User: An aspartate on an exposed loop marks this site on a DsrE/DsrF/DsrH-like protein from Actinomycetota.

The target is: MPRKHLVFFTAADPRTDPGPTWSAYHFAEVAARAGLDAEVRLAGDAVRVAQPDGIADDDRGKELRAKVEAAAGGPFLVSL

The starting nanobody is: EVQLVESGGGLVQAGGSLRLSCVASGITLRNNKNAWYRQPPGNERDWVATIFRGNTYYADSVKGRFTVSRDNAKNTLYLQMNSLEPEDTATYYCWDVTARIWGQGTLVTVSS

Numbering is sequential along each chain, and every replacement is in the binder. How should I read the results?

Advisor: All structures and binding effects here are computed predictions, not measurements. Each mutant is compared with the parent, the best design so far.

User: Ala35 in CDR1 grazes the target's Pro75. Say we put methionine in place of Ala35. Gain, loss, or no real change?

Advisor: A large predicted loss, with no reliable pose. There may be too little room for a long side chain.

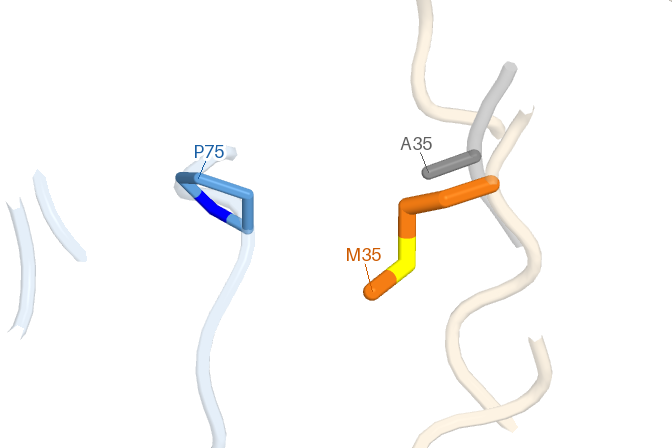
Methionine in place of Ala35 near target Pro75, with the old side chain gray, the new one orange and target residues blue. Throughout, dashed lines are the polar contacts of just the one model drawn; only those that persist from model to model count as bonds in the text.

User: Thr50 in CDR2 hydrogen-bonds to the backbone of target Gly73. Arg100 in CDR3 hydrogen-bonds to target His5 and forms a salt bridge with target Asp37. With phenylalanine in place of Thr50 and tyrosine in place of Arg100, is the target predicted to be held more firmly?

Advisor: No, far less firmly in the prediction, and the pose is uncertain. Losing either the hydroxyl or the charge could be responsible.

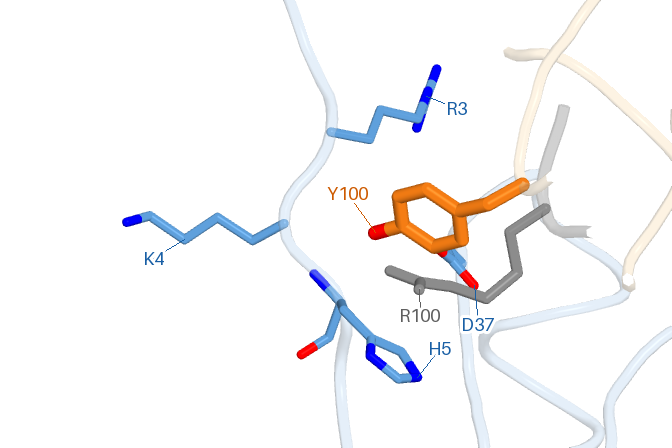
Tyrosine in place of Arg100, overlaid on the parent's pose near target His5 and Asp37.

User: Tyr57 in CDR2 rests on target Ala72 and Gly73, while Thr98 in CDR3 brushes target Leu77. Suppose we had aspartate in place of Tyr57 and proline in place of Thr98. A poorer binder?

Advisor: Yes, it is predicted to be poorer, with no dependable pose. Proline might distort CDR3, but this mutant cannot separate the two replacements.

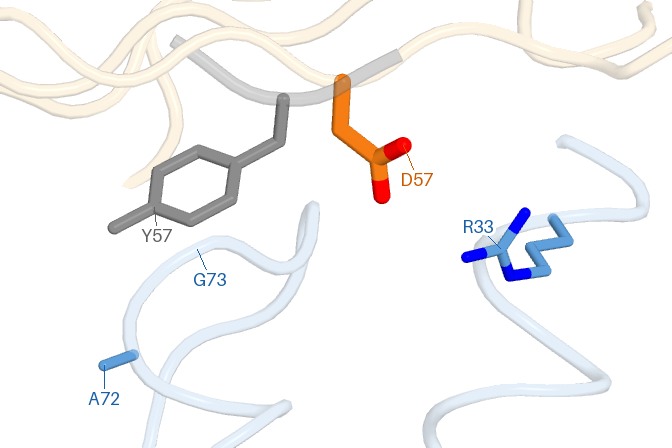
Aspartate in place of Tyr57 near target Arg33, Ala72 and Gly73.

User: Is weaker binding predicted with glutamine in place of Arg100, the partner of target His5 and Asp37?

Advisor: Yes, much weaker binding is predicted, and no clear pose emerges. Glutamine can hydrogen-bond, but it is shorter and neutral, which probably serves Asp37 poorly.

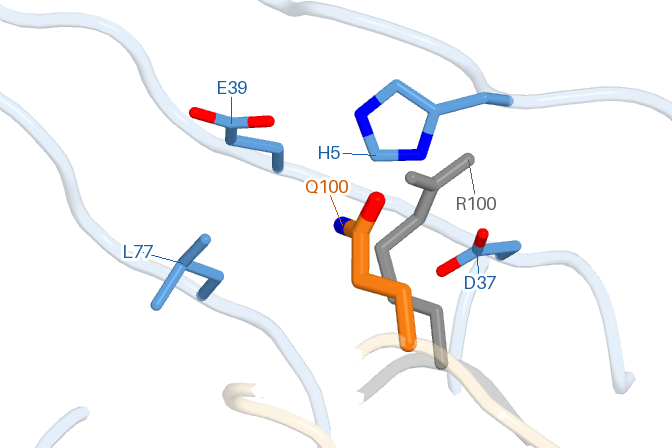
Glutamine in place of Arg100 near target His5 and Asp37.

User: Val97 in CDR3 nestles against target Pro75, Phe76 and Leu77. Is the interface damaged by tryptophan in place of Val97, plus valine in place of Tyr57 beside target Ala72?

Advisor: Yes, predicted binding suffers badly, and the placement is unresolved. Tryptophan may crowd that patch, or valine may cover less than tyrosine did.

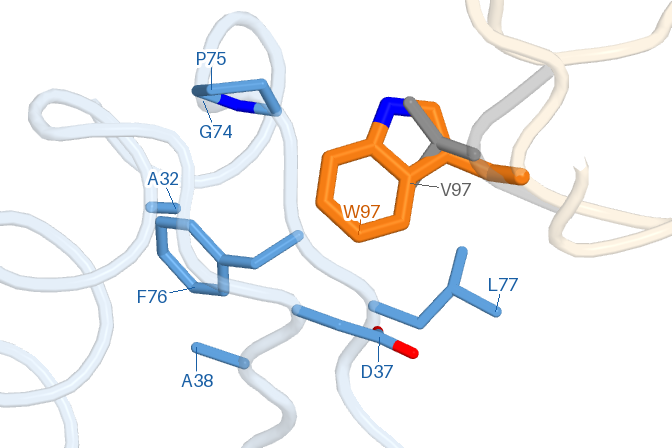
Tryptophan in place of Val97, overlaid on the parent's pose near target Pro75, Phe76 and Leu77.

User: Phe52 in CDR2 only skims target Ala72. Say we combine methionine in place of Phe52 with asparagine in place of Val97, on that same patch. Gain, loss, or neither?

Advisor: A large computed loss, without a trustworthy pose. A polar amide could be a poor match for the nonpolar patch, though methionine may share the blame.

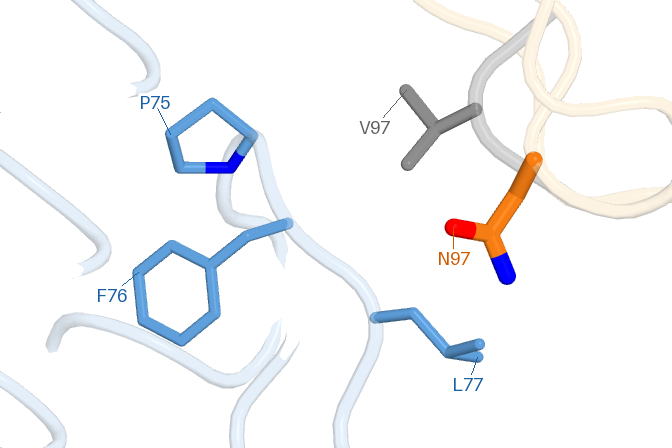
Asparagine in place of Val97 near target Pro75, Phe76 and Leu77.

User: I'm curious whether aspartate in place of Arg100, beside target His5 and Asp37, gives a firmer predicted hold.

Advisor: No, the modelled hold is far weaker and the pose indeterminate. A salt bridge presumably gives way to repulsion between two aspartates.

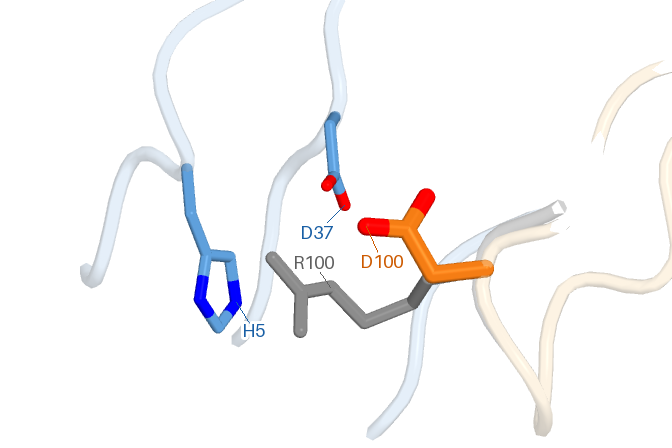
Aspartate in place of Arg100, overlaid on the parent's pose near target His5 and Asp37.

User: Lys33 in CDR1 hydrogen-bonds to the target backbone at Ala71, Ala72, Gly74 and Phe76. Suppose histidine were in place of Lys33. A poorer binder?

Advisor: Yes, much poorer by prediction, with no settled pose. Lysine's charged tip suits the carbonyls clustered at a helix end, and histidine probably lacks the reach and charge.

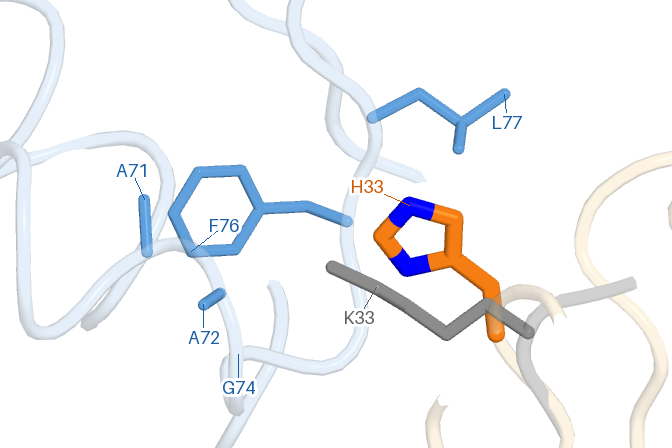
Histidine in place of Lys33, overlaid on the parent's pose near target Ala71, Ala72, Gly74 and Phe76.

User: Tyr57 still lies on target Ala72 and Gly73, and Thr98 just reaches target Leu77. Is weaker binding expected with aspartate in place of Tyr57 and asparagine in place of Thr98?

Advisor: No, better binding is expected, and this becomes the parent. Asp57 forms a salt bridge with target Arg33, and Asn98 leans on Leu77. These may outweigh the lost hydrogen bonds from Thr50 to target Gly73 and Arg100 to target His5. The earlier Asp57 mutant differs only at position 98, suggesting proline was its problem.

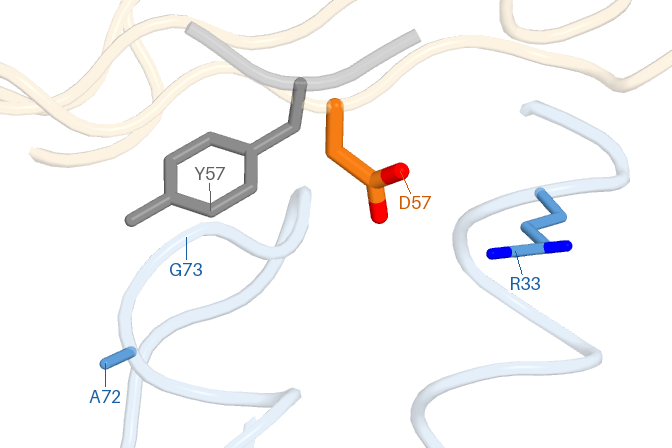
Aspartate in place of Tyr57 near target Arg33, Ala72 and Gly73.

User: Trp95 in CDR3 lies against target Asp37. Does serine in place of Trp95 damage the interface?

Advisor: Yes, binding is expected to suffer greatly, and the docking is unreliable. Serine is probably too short to reach Asp37.

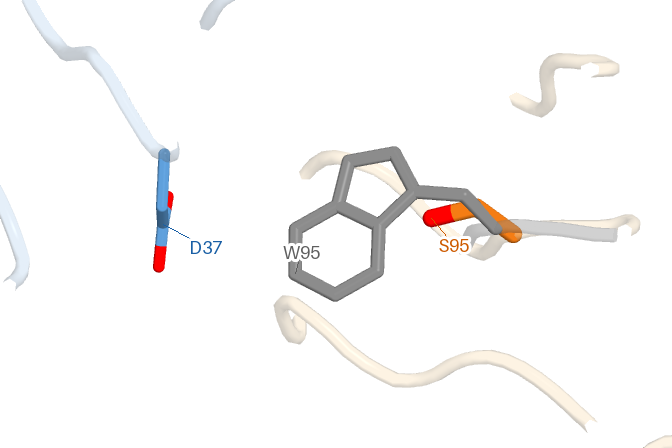
Serine in place of Trp95, overlaid on the parent's pose near target Asp37.

User: Asp57 pairs with target Arg33, and Arg100 with target Asp37. Say we put asparagine in place of Asp57 and glycine in place of Arg100. Gain, loss, or neither?

Advisor: A large predicted loss, with no credible pose. Both salt bridges become impossible, and either could matter.

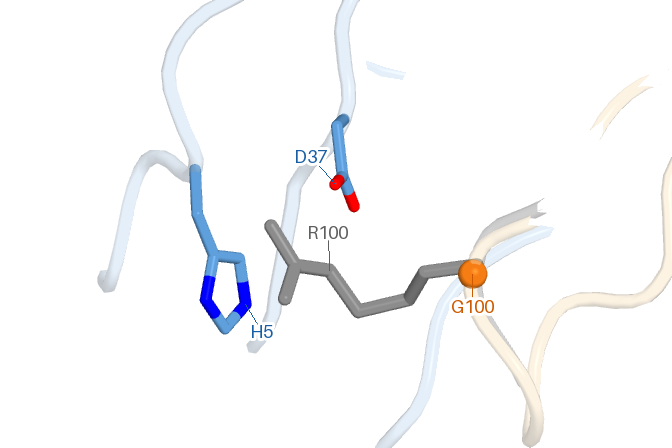
Glycine in place of Arg100, overlaid on the parent's pose near target His5 and Asp37.

User: Is lysine in place of Trp95, whose ring touches target Asp37, expected to hold the target more firmly?

Advisor: Yes, more firmly in the prediction, making this the parent. Lys95 forms a salt bridge with Asp37, and Arg100 regains its hydrogen bond to target His5. Matching the charge apparently outweighs losing Asp57's salt bridge and some of Val97's packing.

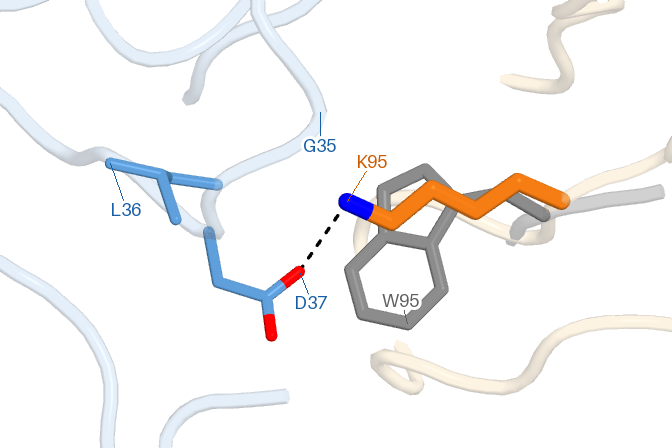
Lysine in place of Trp95 near target Gly35, Leu36 and Asp37.

User: Thr50 now sits against target Gly73 and Gly74, and Asp57 hardly meets Gly73. Suppose we had tryptophan in place of Thr50 and tyrosine in place of Asp57. A poorer binder?

Advisor: Yes, it is modelled as far poorer. Trp50 hydrogen-bonds to Gly73's backbone and extends to target Pro75, while Tyr57 covers Gly73. The binder's Trp47 loses Pro75, hinting at crowding, but the contacts hardly explain so large a drop.

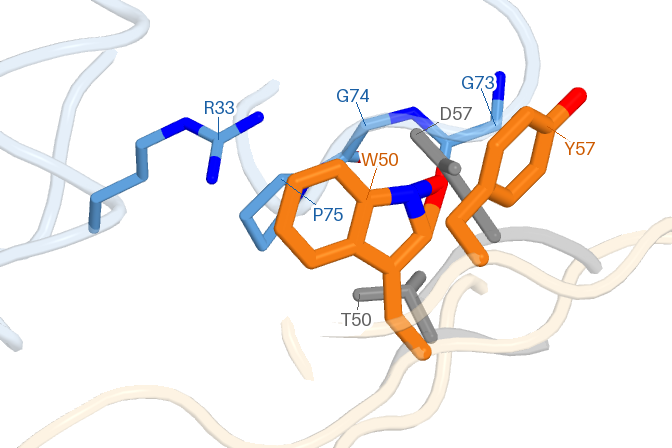
Tryptophan in place of Thr50 and tyrosine in place of Asp57 near target Gly73, Gly74 and Pro75.

User: Would weaker binding be predicted with glutamate in place of Thr50, against those two target glycines?

Advisor: Yes, far weaker binding is predicted, with the pose in doubt. A carboxylate cannot donate hydrogen bonds and is probably unwelcome beside backbone carbonyls.

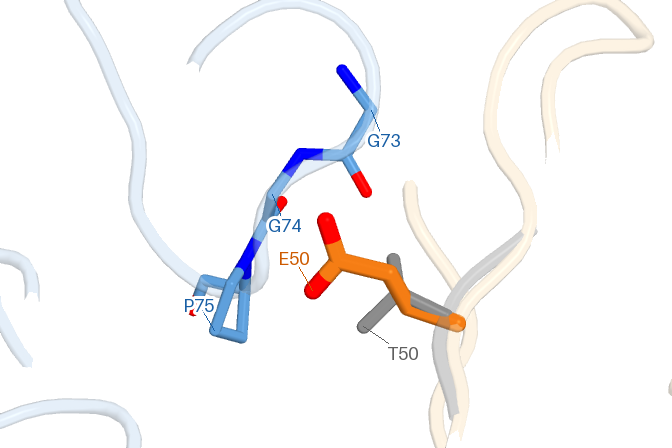
Glutamate in place of Thr50, overlaid on the parent's pose near target Gly73, Gly74 and Pro75.

User: At those same positions by target Gly73, is the interface damaged by serine in place of Thr50 and arginine in place of Asp57?

Advisor: No, predicted binding benefits, and this is the new parent. Ser50 hydrogen-bonds to Gly73's backbone. Arg57 forms a salt bridge with target Glu29 and hydrogen-bonds to target Ala70's backbone, despite the like charge of target Arg33 nearby. Either replacement could supply the gain.

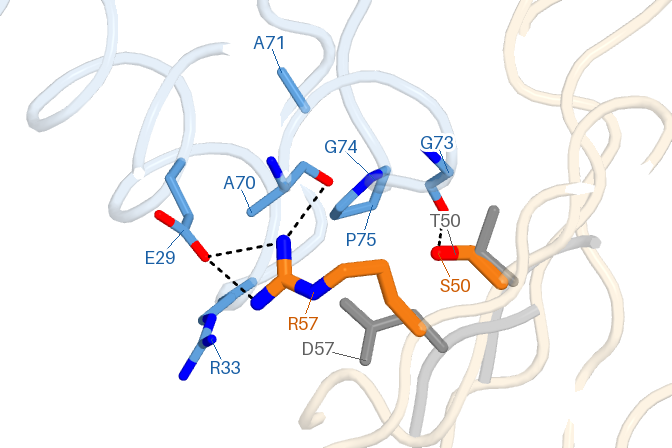
Serine in place of Thr50 and arginine in place of Asp57 near target Glu29, Arg33, Ala70 and Gly73.

User: Asn55 in CDR2 touches target Ala72, while Arg100 hydrogen-bonds to target His5 and rests on target Asp37. Say we put arginine in place of Asn55 and tyrosine in place of Arg100. Gain, loss, or neither?

Advisor: A predicted loss. Both new residues keep the old contacts, so these do not explain it. Less positive charge near Asp37 is one possibility.

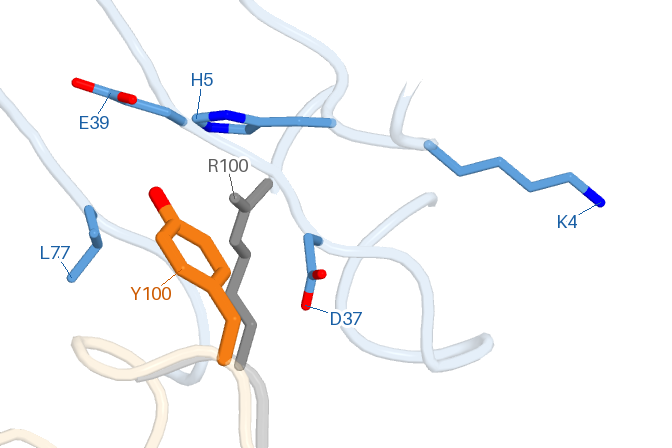
Tyrosine in place of Arg100 near target His5 and Asp37.

User: Lys95 has its salt bridge to target Asp37. Would tryptophan in place of Lys95 give a firmer modelled hold in this parent?

Advisor: No, a far weaker one is computed. Tryptophan merely lies against Asp37, and extra packing elsewhere apparently cannot make up for the salt bridge.

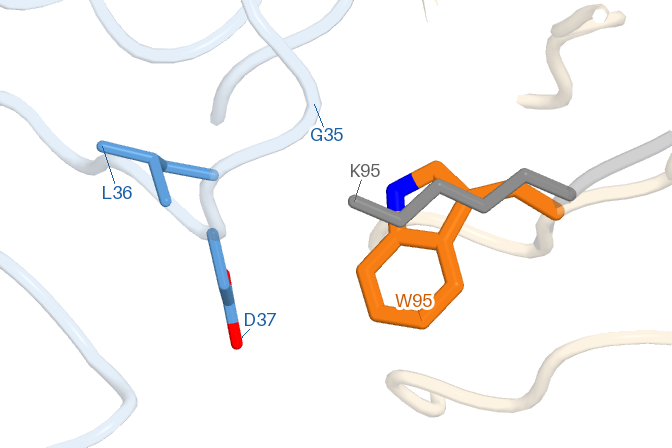
Tryptophan in place of Lys95 near target Gly35, Leu36 and Asp37.

User: Arg57 engages target Glu29, Ala70 and Gly73, and Val97 touches target Pro75 and Leu77. Suppose we had tyrosine in place of Arg57 and glutamine in place of Val97. A poorer binder?

Advisor: Yes, much poorer by prediction, with no convincing pose. Removing the charge facing Glu29 or making position 97 polar could each be costly.

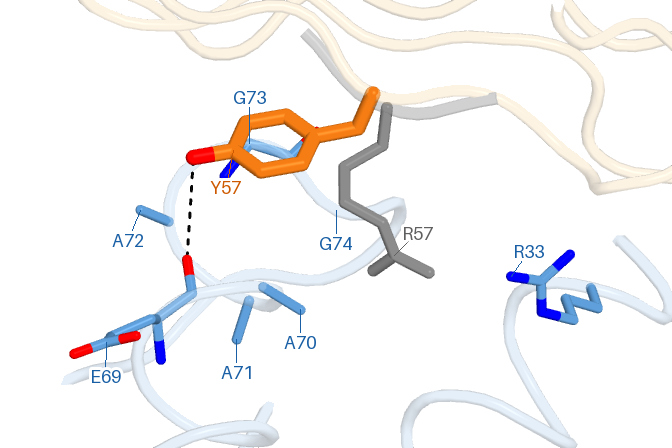
Tyrosine in place of Arg57 near target Arg33, Ala70 and Gly73.

User: Ser50 hydrogen-bonds to target Gly73. Would weaker binding be expected with valine in place of Ser50?

Advisor: Yes, much weaker binding is expected. Valine touches target Gly74 but loses the hydrogen bond, while Asn55 slips off target Ala72 and Val97 off target Pro75. A small hydroxyl seems better suited to this exposed backbone.

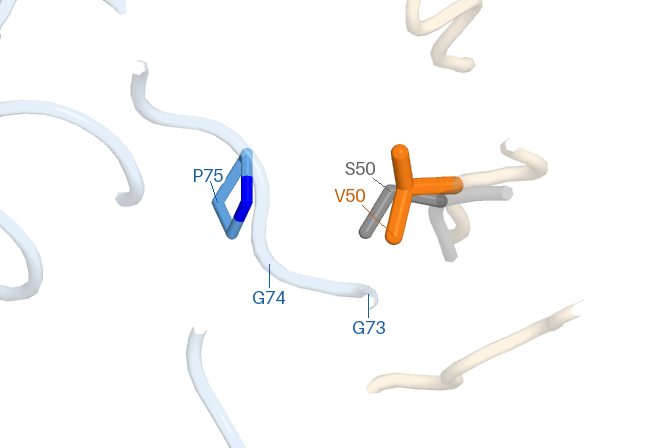
Valine in place of Ser50 near target Gly73, Gly74 and Pro75.

User: Which design comes out best, and what does this target want?

Advisor: The best design carries Ser50, Arg57, Lys95 and Asn98: EVQLVESGGGLVQAGGSLRLSCVASGITLRNNKNAWYRQPPGNERDWVASIFRGNTRYADSVKGRFTVSRDNAKNTLYLQMNSLEPEDTATYYCKDVNARIWGQGTLVTVSS

Its interface is modelled confidently, and its predicted binding is far better than the starting nanobody's.

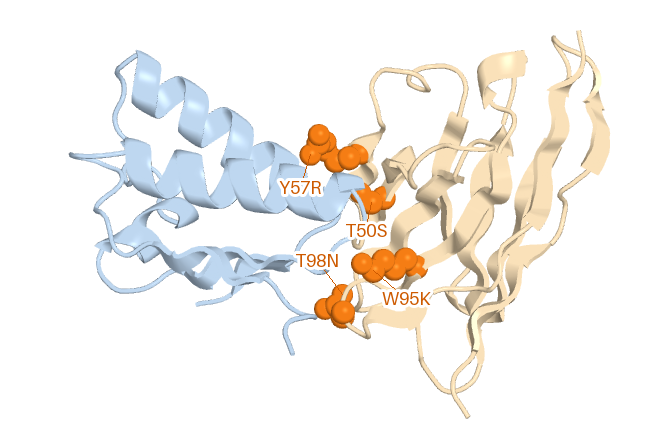
The final complex, with the target pale blue, the binder pale orange and side chains that differ from the start as orange spheres.

The predictions favor long, positive side chains around target Asp37: Lys95 for the salt bridge, and Arg100, which also reaches target His5. At the target's helix end and following loop, they favor hydrogen-bond donors to the backbone, namely Lys33 and a small hydroxyl at position 50. Arg57, reaching target Glu29, and the compact, nonpolar Val97, against target Pro75 and Leu77, also fit, though neither is tested alone. The framework's Tyr37 and Trp47, never replaced, hydrogen-bond to the backbone of target Ala32 and Arg33.

The predictions argue against methionine at binder position 35, acidic residues at 50 or 100, valine at 50, proline at 98, and removing the positive charge at 33, 95 or 100. Bulky rings at 50 or 97 and polar residues at 97 also look unfavorable, although that evidence comes only from paired replacements.